Designing a Nanobody Against a Bacterial Ig-like Domain-Containing Protein

The target is a viral protein containing a bacterial Ig-like domain, and the sequence here may be only part of it. The site is a set of beta strands rich in threonine, with adjoining glycine-containing loops.

Target sequence: MAKRFATLSSPPAVRARLQAALFHSREQRLARQGSSVAVPVISSATPTGGDVDVVGTSVSGALIIVYVDGTESARARADAAGNWTTTVTGLASGTYNFTATATSYGMTSAATAAEGVVIA

Starting binder, a 117-residue nanobody: QVQLQESGGGLVEAGGSLRLSCLGSGLVDDLNGVGWFRQAPGKEREFVASISIFSGRTNYADSVKGRFTISRDNAKNTVYLQMSSLKPEDTAVYYCAGRAWNGRRVWGQGTQVTVSS

The two are predicted to dock like this:
Amino acid sequence: MAKRFATLSSPPAVRARLQAALFHSREQRLARQGSSVAVPVISSATPTGGDVDVVGTSVSGALIIVYVDGTESARARADAAGNWTTTVTGLASGTYNFTATATSYGMTSAATAAEGVVIA
Amino acid sequence: QVQLQESGGGLVEAGGSLRLSCLGSGLVDDLNGVGWFRQAPGKEREFVASISIFSGRTNYADSVKGRFTISRDNAKNTVYLQMSSLKPEDTAVYYCAGRAWNGRRVWGQGTQVTVSS
């Protein structure tokens, strides 16, 4: 067993794998529960000064991840009223599918339906 | 708190090349992306290029496409702007700007680029 970066008895790679396994098991429970964290809403995606501003809603205080064509592209934190805004950087002209998830208390919602966004 | 510092500006002849650097310090993991903007004397600040920290996707203003390349080195917390085929019209103060998760834009202090004819 490697003695690199351990907890009291485990190397860092083992800790990372254990954390990944725990995350996977929680995801299975959340998928079965389906509705425990409400799916967020993407309200708009607007080009602004070379970026795209994204506005939406979710459960209060959630961590929002915005995906563009399936790739994580921005994060946000919803406020107490459940409003969030963020900016996707680096999108040239084209058509993109936006989705988002909300994470609250360690549980992650299903993704939104893909929203087709045309960036002129 | 994220802080950004530009470097690499200077005087260069038309047709020449220059590489700007944008070094991030502090809470750089809180950035979604980084862009470059420029402001010439008597003009409004304008977008030049941007890159996503997460996806690596890039976007360019039409005036610089094919001449400028934005790139990142996440291990060094640095974003680069490689400028080629420089023109006198590219003379400006170049600003690095980050977009934080909370929607705030963070600006560097700027670096002067002067392209002589």
């Amino acid at each position: 067993m490697a003695k690199r970066f351990a907890t009291l008895s485990s190397p860092p790679a083992v800790r990372a794998r254990l954390q990944a396994a725990l995350f996977h098991s929680r995801e299975q429970r959340l998928a079965r529960q389906g509705s425990s964290v409400a799916v967020p809403v993407i309200s708009s995606a607007t080009p602004t000064g070379g970026d795209v501003d994204v506005v939406g809603t979710s459960v209060s205080g959630a961590l929002i991840i915005v995906y563009v064509d399936g790739t994580e592209s921005a994060r946000a934190r919803a406020d107490a009223a459940g409003n969030w805004t963020t900016t996707v950087t680096g999108l040239a002209s084209g058509t993109y599918n936006f989705t988002a998830t909300a994470t609250s208390y360690g549980m992650t919602s299903a993704a939104t339906a893909a929203e087709g966004v045309v960036i002129a | 708190q994220v802080q950004l510092q530009e470097s690499g500006g200077g005087l260069v002849e038309a047709g020449g090349s220059l590489r700007l650097s944008c070094l991030g310090s502090g809470l750089v993991d809180d950035l979604n992306g980084v862009g470059w903007f420029r402001q010439a004397p008597g003009k409004e600040r304008e977008f030049v290029a941007s890159i996503s920290i997460f996806s690596g996707r890039t976007n360019y203003a039409d005036s610089v496409k094919g001449r400028f390349t934005i790139s990142r080195d996440n291990a060094k917390n640095t974003v680069y702007l490689q400028m080629s085929s420089l023109k006198p019209e590219d003379t400006a103060v170049y600003y690095c700007a980050g977009r934080a998760w909370n929607g705030r834009r963070v600006w560097g202090q700027g670096t002067q680029v002067t392209v002589s004819s």

Every structure and every effect on binding below comes from computed models of the complex, with nothing measured. Residues are numbered sequentially along each chain, without an antibody numbering scheme. Each candidate adds binder mutations to the current lead, meaning the best design so far, beginning with the starting binder.

1. In the binder's CDR2, Arg57 only brushes the target, while Asn59 hydrogen-bonds to the backbone of target Gly50 and Leu91 and rests on the Gly90 to Ala92 loop. In CDR3, Arg105 forms a salt bridge with target Asp51. Claim: R57L/N59F/R105K improves on the starting design. Agree or disagree? Result: Disagree; it is predicted to bind far worse. The model finds no reliable placement for this candidate, so contacts cannot show which mutation is responsible.

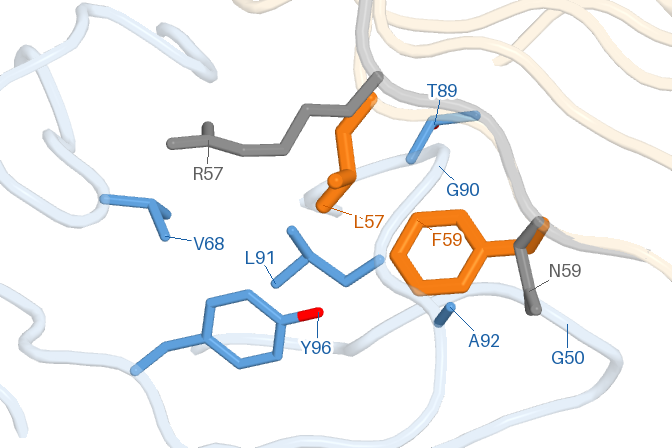
N59F and R57L near target Gly50, Val68 and Gly90 to Ala92, with old side chains gray, new ones orange and target residues blue. In every panel, a dashed line is a polar contact in that particular model; the description keeps to bonds found in a majority of the models.

2. Binder Ser52 and Ser55, both in CDR2, make only glancing contact, the first with target Ser73, Thr89 and Gly90, the second with Thr71 to Ser73. Does S52N/S55A hold the target as well as before? Result: Yes, and the predicted hold is better, making this the current lead. Asn52 lies against target Ser73 and hydrogen-bonds to the backbone of Ser73 and Thr89, while Ala55 stays marginal. The longer amide plausibly helps by bridging two strands, though neither mutation is tested alone.

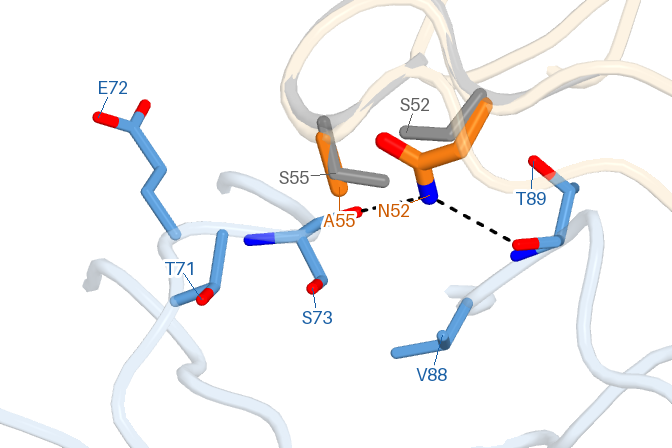
S52N and S55A beside target Thr71 to Ser73, Val88 and Thr89.

3. Binder Asn59 covers the target's Gly90 loop, and Trp101 in CDR3 lies on target Leu63, Arg75 and Ala76, its backbone bonded to Thr86. Can N59G/W101F be regarded as beneficial? Result: No, it is predicted to be highly detrimental. Gly59 merely grazes target Gly90, Phe101 keeps only Arg75, and the binder shifts. Shrinking both side chains probably removes too much packing surface.

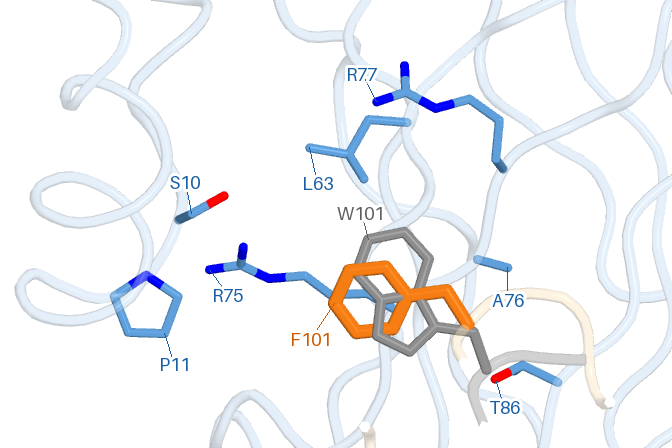
W101F among target Leu63, Arg75, Ala76, Arg77 and Thr86.

4. Binder Gly33 in CDR1 and Gly103 in CDR3 lightly touch target Thr89 and Thr87, respectively. Claim: G33N/G103E and the current lead bind about equally. True or false? Result: False; computed binding is far worse. Asn33 gains a hydrogen bond to target Thr89, but Glu103 sits close to target Asp53, and binder Arg57 loses its contacts with target Val68. Repulsion between the two carboxylates is a likely contributor.

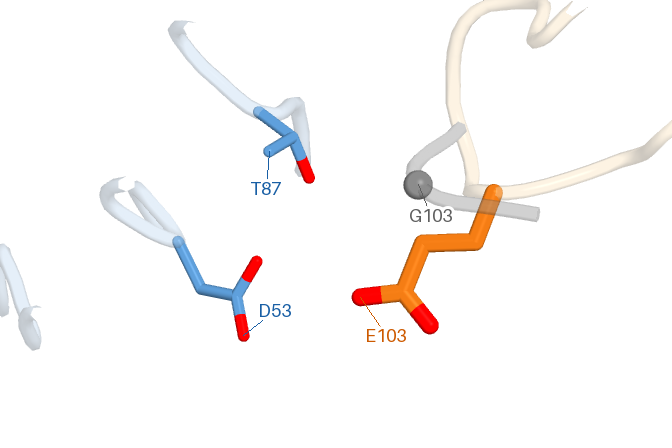
G103E with target Asp53 and Thr87.

5. Binder Asn32 in CDR1 rests on target Ala74 and hydrogen-bonds to Thr86 and the backbone of Arg75 and Thr87. In the current lead, Arg57 lies against target Val68, bonding to its backbone and to Ser73. Does N32V/R57G help or hurt? Result: It hurts predicted binding severely. No dependable model of the complex emerges. Neither valine nor glycine can make side-chain hydrogen bonds, so two anchors are presumably lost together.

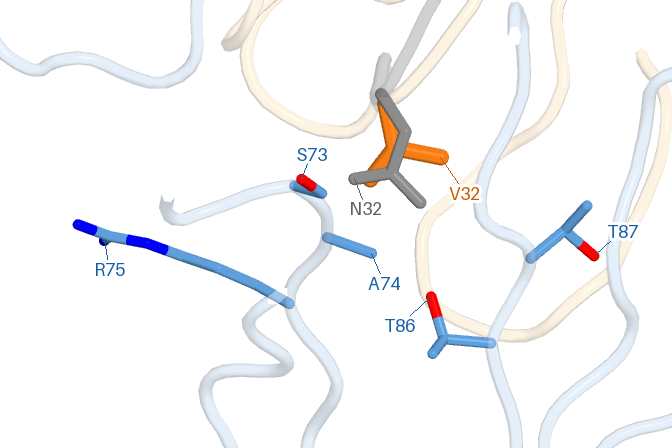
N32V near target Ala74, Arg75, Thr86 and Thr87.

6. Binder Asp30 in CDR1 has no lasting target contact, whereas Phe54 in CDR2 lies along the target strand from Glu72 to Arg75. Claim: D30V/F54T is a better binder than the current lead. Agree or disagree? Result: Disagree; it is modelled to bind worse. Val30 makes no stable contact, Thr54 reaches only target Glu72, and the binder moves. A short side chain probably cannot cover the strand as a flat ring does.

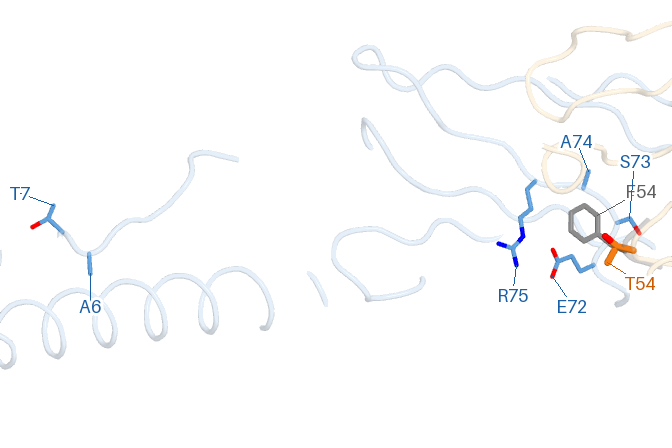
F54T beside target Glu72 to Arg75.

7. Binder Asp29 in CDR1 makes no consistent contact, and Thr58 in CDR2 skims target Gly90 and Ala92. Does D29E/T58F hold on as well as the current lead? Result: Yes, about as well in the prediction, and the lead is unchanged. Glu29 finds no partner, while Phe58 forms a backbone-to-backbone hydrogen bond with target Gly90. That bond needs no aromatic ring, which may explain why the extra bulk brings little.

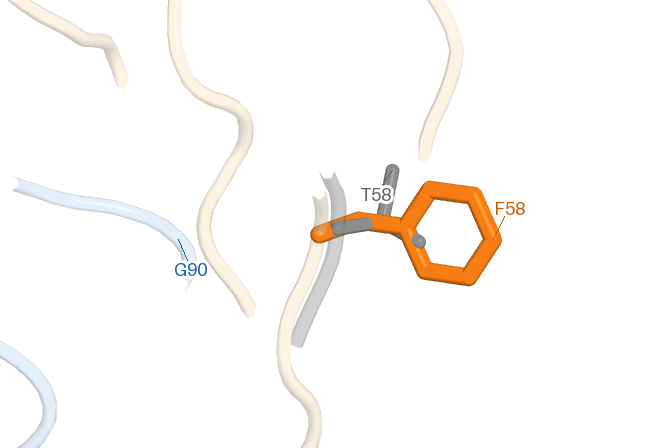
T58F next to target Gly90.

8. Binder Ile53 in CDR2 has no regular partner on the target, while Arg57 bonds to target Ser73 and the Val68 backbone. Is I53K/R57K beneficial for engaging the target? Result: No, it is predicted to be detrimental. Lys53 remains unengaged, Lys57 only brushes target Gly90 and Leu91, and the binder shifts. Lysine keeps arginine's charge, so reach and hydrogen-bond geometry may matter more at position 57.

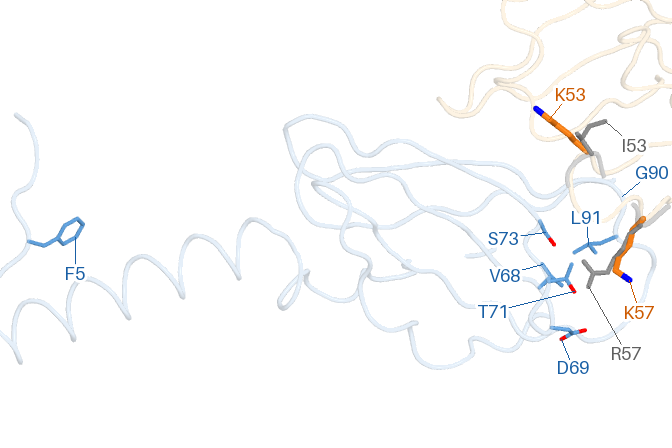
R57K and I53K with target Val68, Ser73, Gly90 and Leu91.

9. Binder Asp29 lacks a stable contact, and the Phe54 ring spans target Glu72 to Arg75. Claim: D29E/F54Y and the current lead bind about equally. True or false? Result: True, predicted binding is about equal, and the mutations are not kept. Tyr54 covers the same stretch, Glu29 stays unengaged, and binder Asn52 adds a hydrogen bond to target Thr89. The ring appears to be what matters, with or without a hydroxyl.

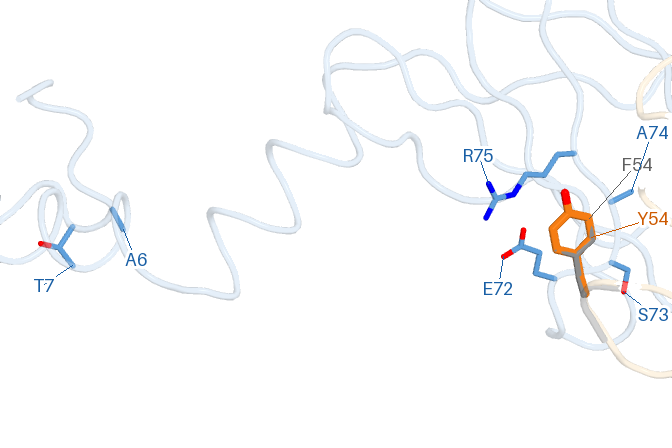
F54Y alongside target Glu72 to Arg75.

10. Binder Asp30 makes no steady contact, and Ala55 sits at the fringe of target Thr71 to Ser73. Does D30L/A55E help or hurt? Result: It hurts computed binding greatly. Glu55 presses on target Thr71 and bonds to Ser73, but the binder shifts and its Arg57 lets go of target Val68. Leu30 has no lasting contact. A larger residue at 55 may gain its contacts at a neighbour's expense.

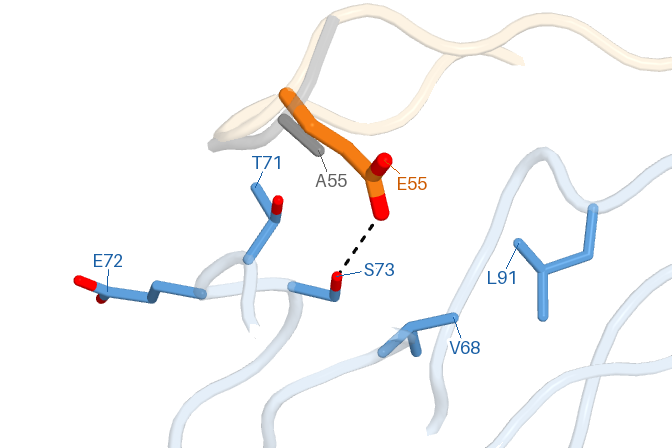
A55E near target Val68, Thr71 to Ser73 and Leu91.

11. Binder Asp29 is unengaged, Arg57 holds target Val68 and Ser73, and Gly103 grazes target Thr87. Claim: D29N/R57Y/G103S is a better binder than the current lead. Agree or disagree? Result: Agree, it is predicted to bind better and becomes the current lead. In a shifted pose, Tyr57 keeps the backbone bond to target Val68 and lies against Val68, Gly90 and Leu91. Ser103 hydrogen-bonds to target Thr87 and the Thr86 backbone, while Asn29 has no stable contact. The ring seems suited to the nonpolar patch and the small hydroxyl to the threonine strand, but their contributions cannot be separated.

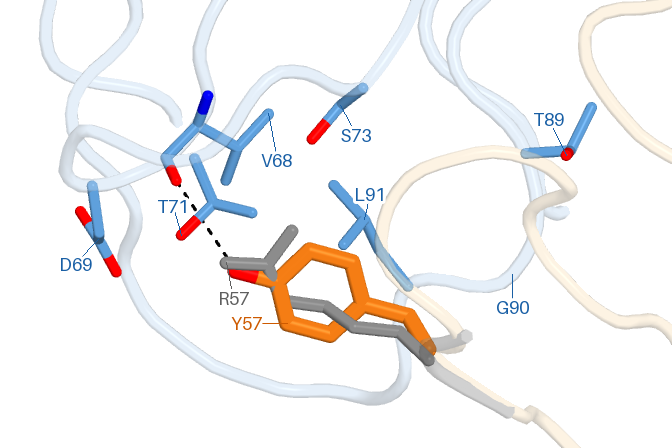
R57Y among target Val68, Ser73, Gly90 and Leu91.

12. Binder Asn32 links target Arg75, Thr86 and Thr87 through hydrogen bonds. Arg99 in CDR3 now forms a salt bridge with target Asp51 and stretches over Thr87 and Thr89. Does N32I/R99S hold on as well as before? Result: No, the predicted hold is far weaker. Ile32 keeps only the packing on target Ala74, Ser99 hardly reaches the target, and binder Trp101 and Ser103 also lose hydrogen bonding. The collapse of this polar network is the likely cause.

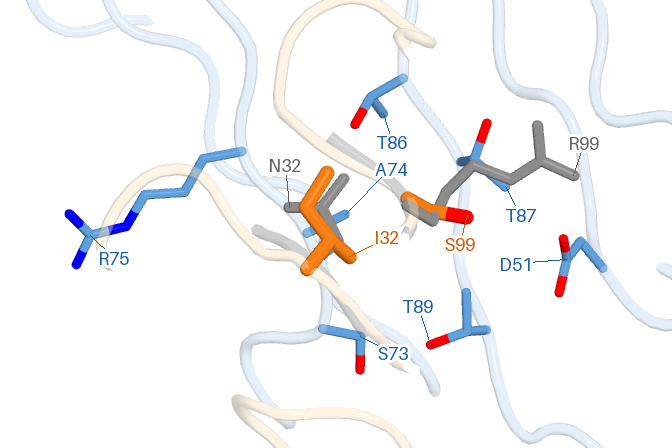
N32I and R99S with target Asp51, Ala74, Arg75, Thr86, Thr87 and Thr89.

13. Neither Asp30 in the binder's CDR1 nor Ala100 in its CDR3 touches the target consistently. Can D30Y/A100L be regarded as beneficial? Result: Yes, predicted binding improves, and this candidate becomes the current lead. Tyr30 has no stable contact and Leu100 only skims target Thr86, so their own contacts do not explain the gain. Binder Ser103 now rests on target Thr86 and also bonds to the Thr87 backbone, suggesting an indirect effect on the loop's shape.

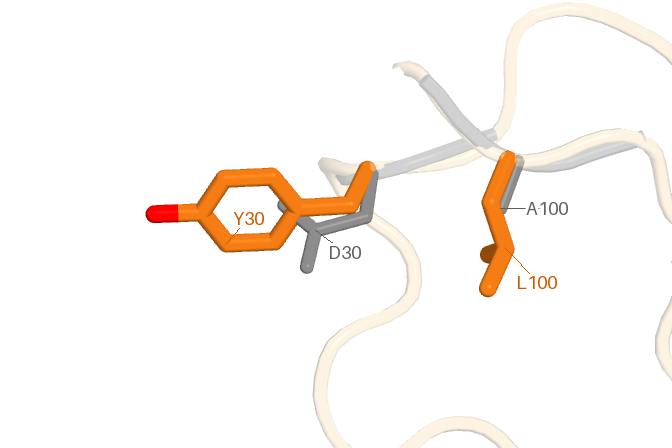
A100L and D30Y, with no target residue near enough to draw.

14. Binder Ala55 borders target Thr71 to Ser73, Thr58 pairs backbones with target Gly90, and Arg99 engages target Asp51, Thr87 and Thr89. Claim: A55V/T58S/R99Y and the current lead bind about equally. True or false? Result: False; the candidate is modelled to bind worse. Val55 meets target Thr71, Ser58 keeps the backbone bond, and Tyr99 retains the packing but trades the salt bridge for a hydrogen bond. Despite some new contacts elsewhere, binder Asn32, Asn52 and Tyr57 each lose part of their grip. The missing charge, crowding at 55, or both may be responsible.

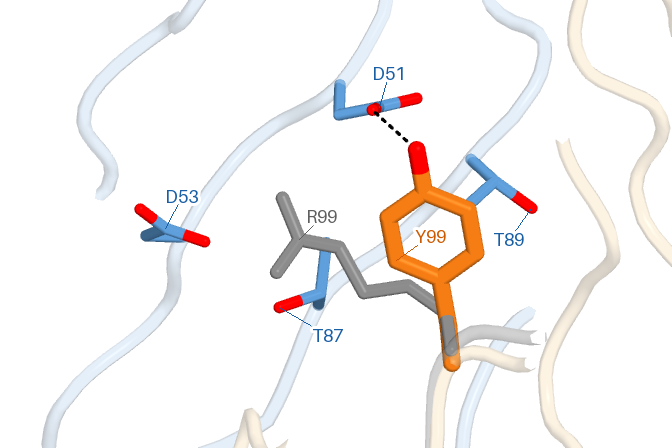
R99Y near target Asp51, Asp53, Thr87 and Thr89.

15. Binder Arg99 pairs its charge with target Asp51, and Asn102, also in CDR3, lightly touches target Thr85. Does R99P/N102S help or hurt? Result: It hurts, with much weaker predicted binding. Pro99 just grazes target Thr89, Ser102 makes no lasting contact, and the binder shifts, costing Trp101 and Ser103 hydrogen bonds to the threonine strand. Proline removes the salt bridge, and its rigid ring may also distort CDR3.

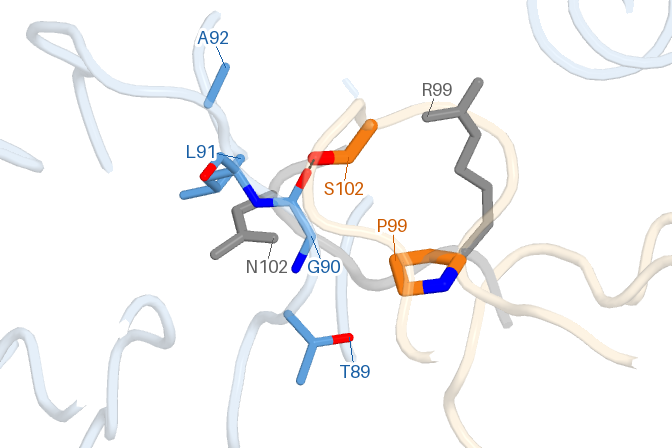
R99P and N102S with target Thr89 to Ala92.

16. Binder Gly33 sits just within reach of target Thr89, and Phe54 covers target Glu72 to Arg75. Claim: G33V/F54M is a better binder than the current lead. Agree or disagree? Result: Disagree; it is expected to bind far worse. The candidate cannot be placed reliably, so any explanation is tentative. Both candidates with a side chain at 33 fare badly, hinting that the loop needs glycine, but this one also loses the ring at 54.

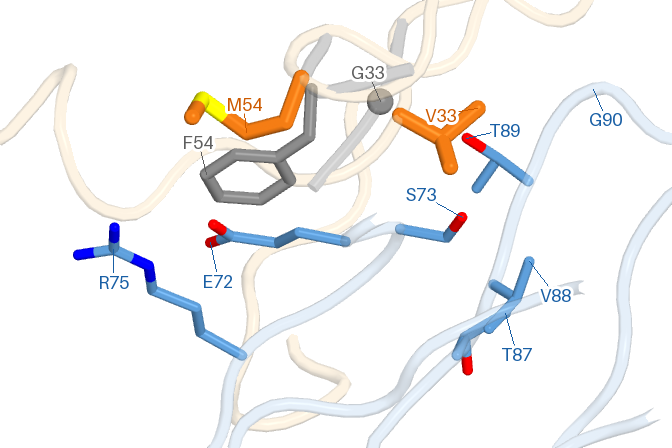
F54M and G33V near target Glu72, Ser73, Arg75 and Thr87 to Gly90.

17. Binder Ala55 brushes target Thr71 to Ser73, and Asn59 rests on target Gly90 to Ala92. Does A55H/N59Y hold the target as well as the current lead? Result: No, it is predicted to hold less well. His55 lies against target Thr71 and Ser73, bonding to the latter, and Tyr59 extends the packing to target Gly49 and Gly50. However, binder Asn52 loses its packing on target Ser73, and binder Tyr57 releases target Val68. The added bulk seems to displace more valuable contacts.

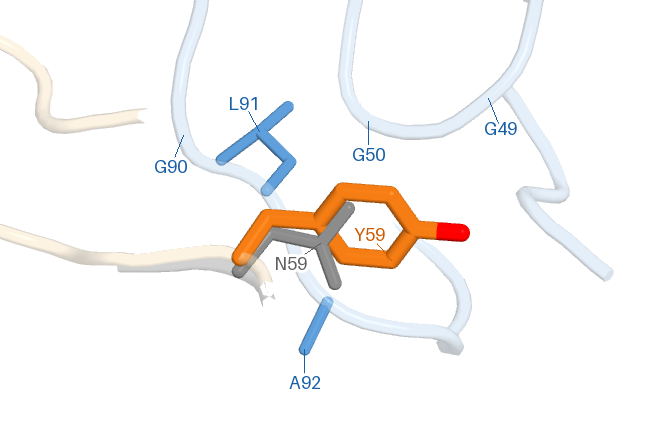
N59Y beside target Gly49, Gly50 and Gly90 to Ala92.

The best design overall is candidate 13, which carries D29N/D30Y/S52N/S55A/R57Y/A100L/G103S. It is predicted to bind far better than the starting design, and its interface is modelled with confidence.

Final sequence: QVQLQESGGGLVEAGGSLRLSCLGSGLVNYLNGVGWFRQAPGKEREFVASINIFAGYTNYADSVKGRFTISRDNAKNTVYLQMSSLKPEDTAVYYCAGRLWNSRRVWGQGTQVTVSS

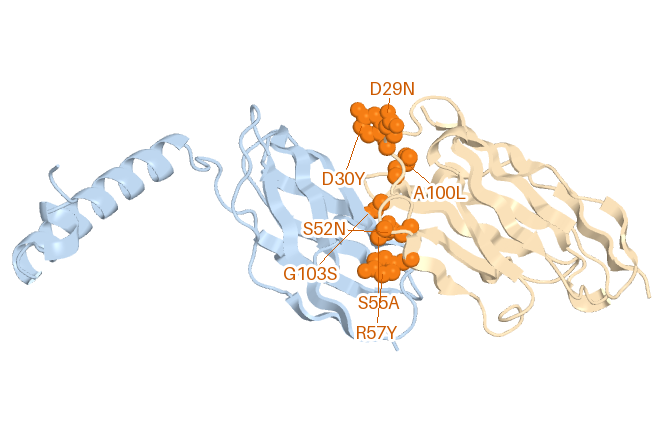
The whole final complex, with the target pale blue, the binder pale orange and side chains that differ from the start as orange spheres.

The predictions favor a binder that hydrogen-bonds to this target's strands, especially their backbone, through compact polar side chains: Asn32, Asn52 and Ser103. Around these they favor aromatic rings, with phenylalanine or tyrosine at binder position 54 over target Glu72 to Arg75, Tyr57 against target Val68 and Leu91, and Trp101 on target Leu63, Arg75 and Ala76. Binder Arg99 and Arg105 supply positive charge for target Asp51, while Asn59 and the backbone of position 58 hold the target's Gly90 loop.

The predictions disfavor nonpolar replacements for binder Asn32, loss of the charge at 99 or the ring at 54, and an acidic residue at 103 near target Asp53. They also lean toward keeping Gly33, Asn59 and a small residue at 55, since candidates that gain contacts while disturbing established ones repeatedly fare worse. Every candidate combines mutations, so each of these preferences for a single position remains an inference.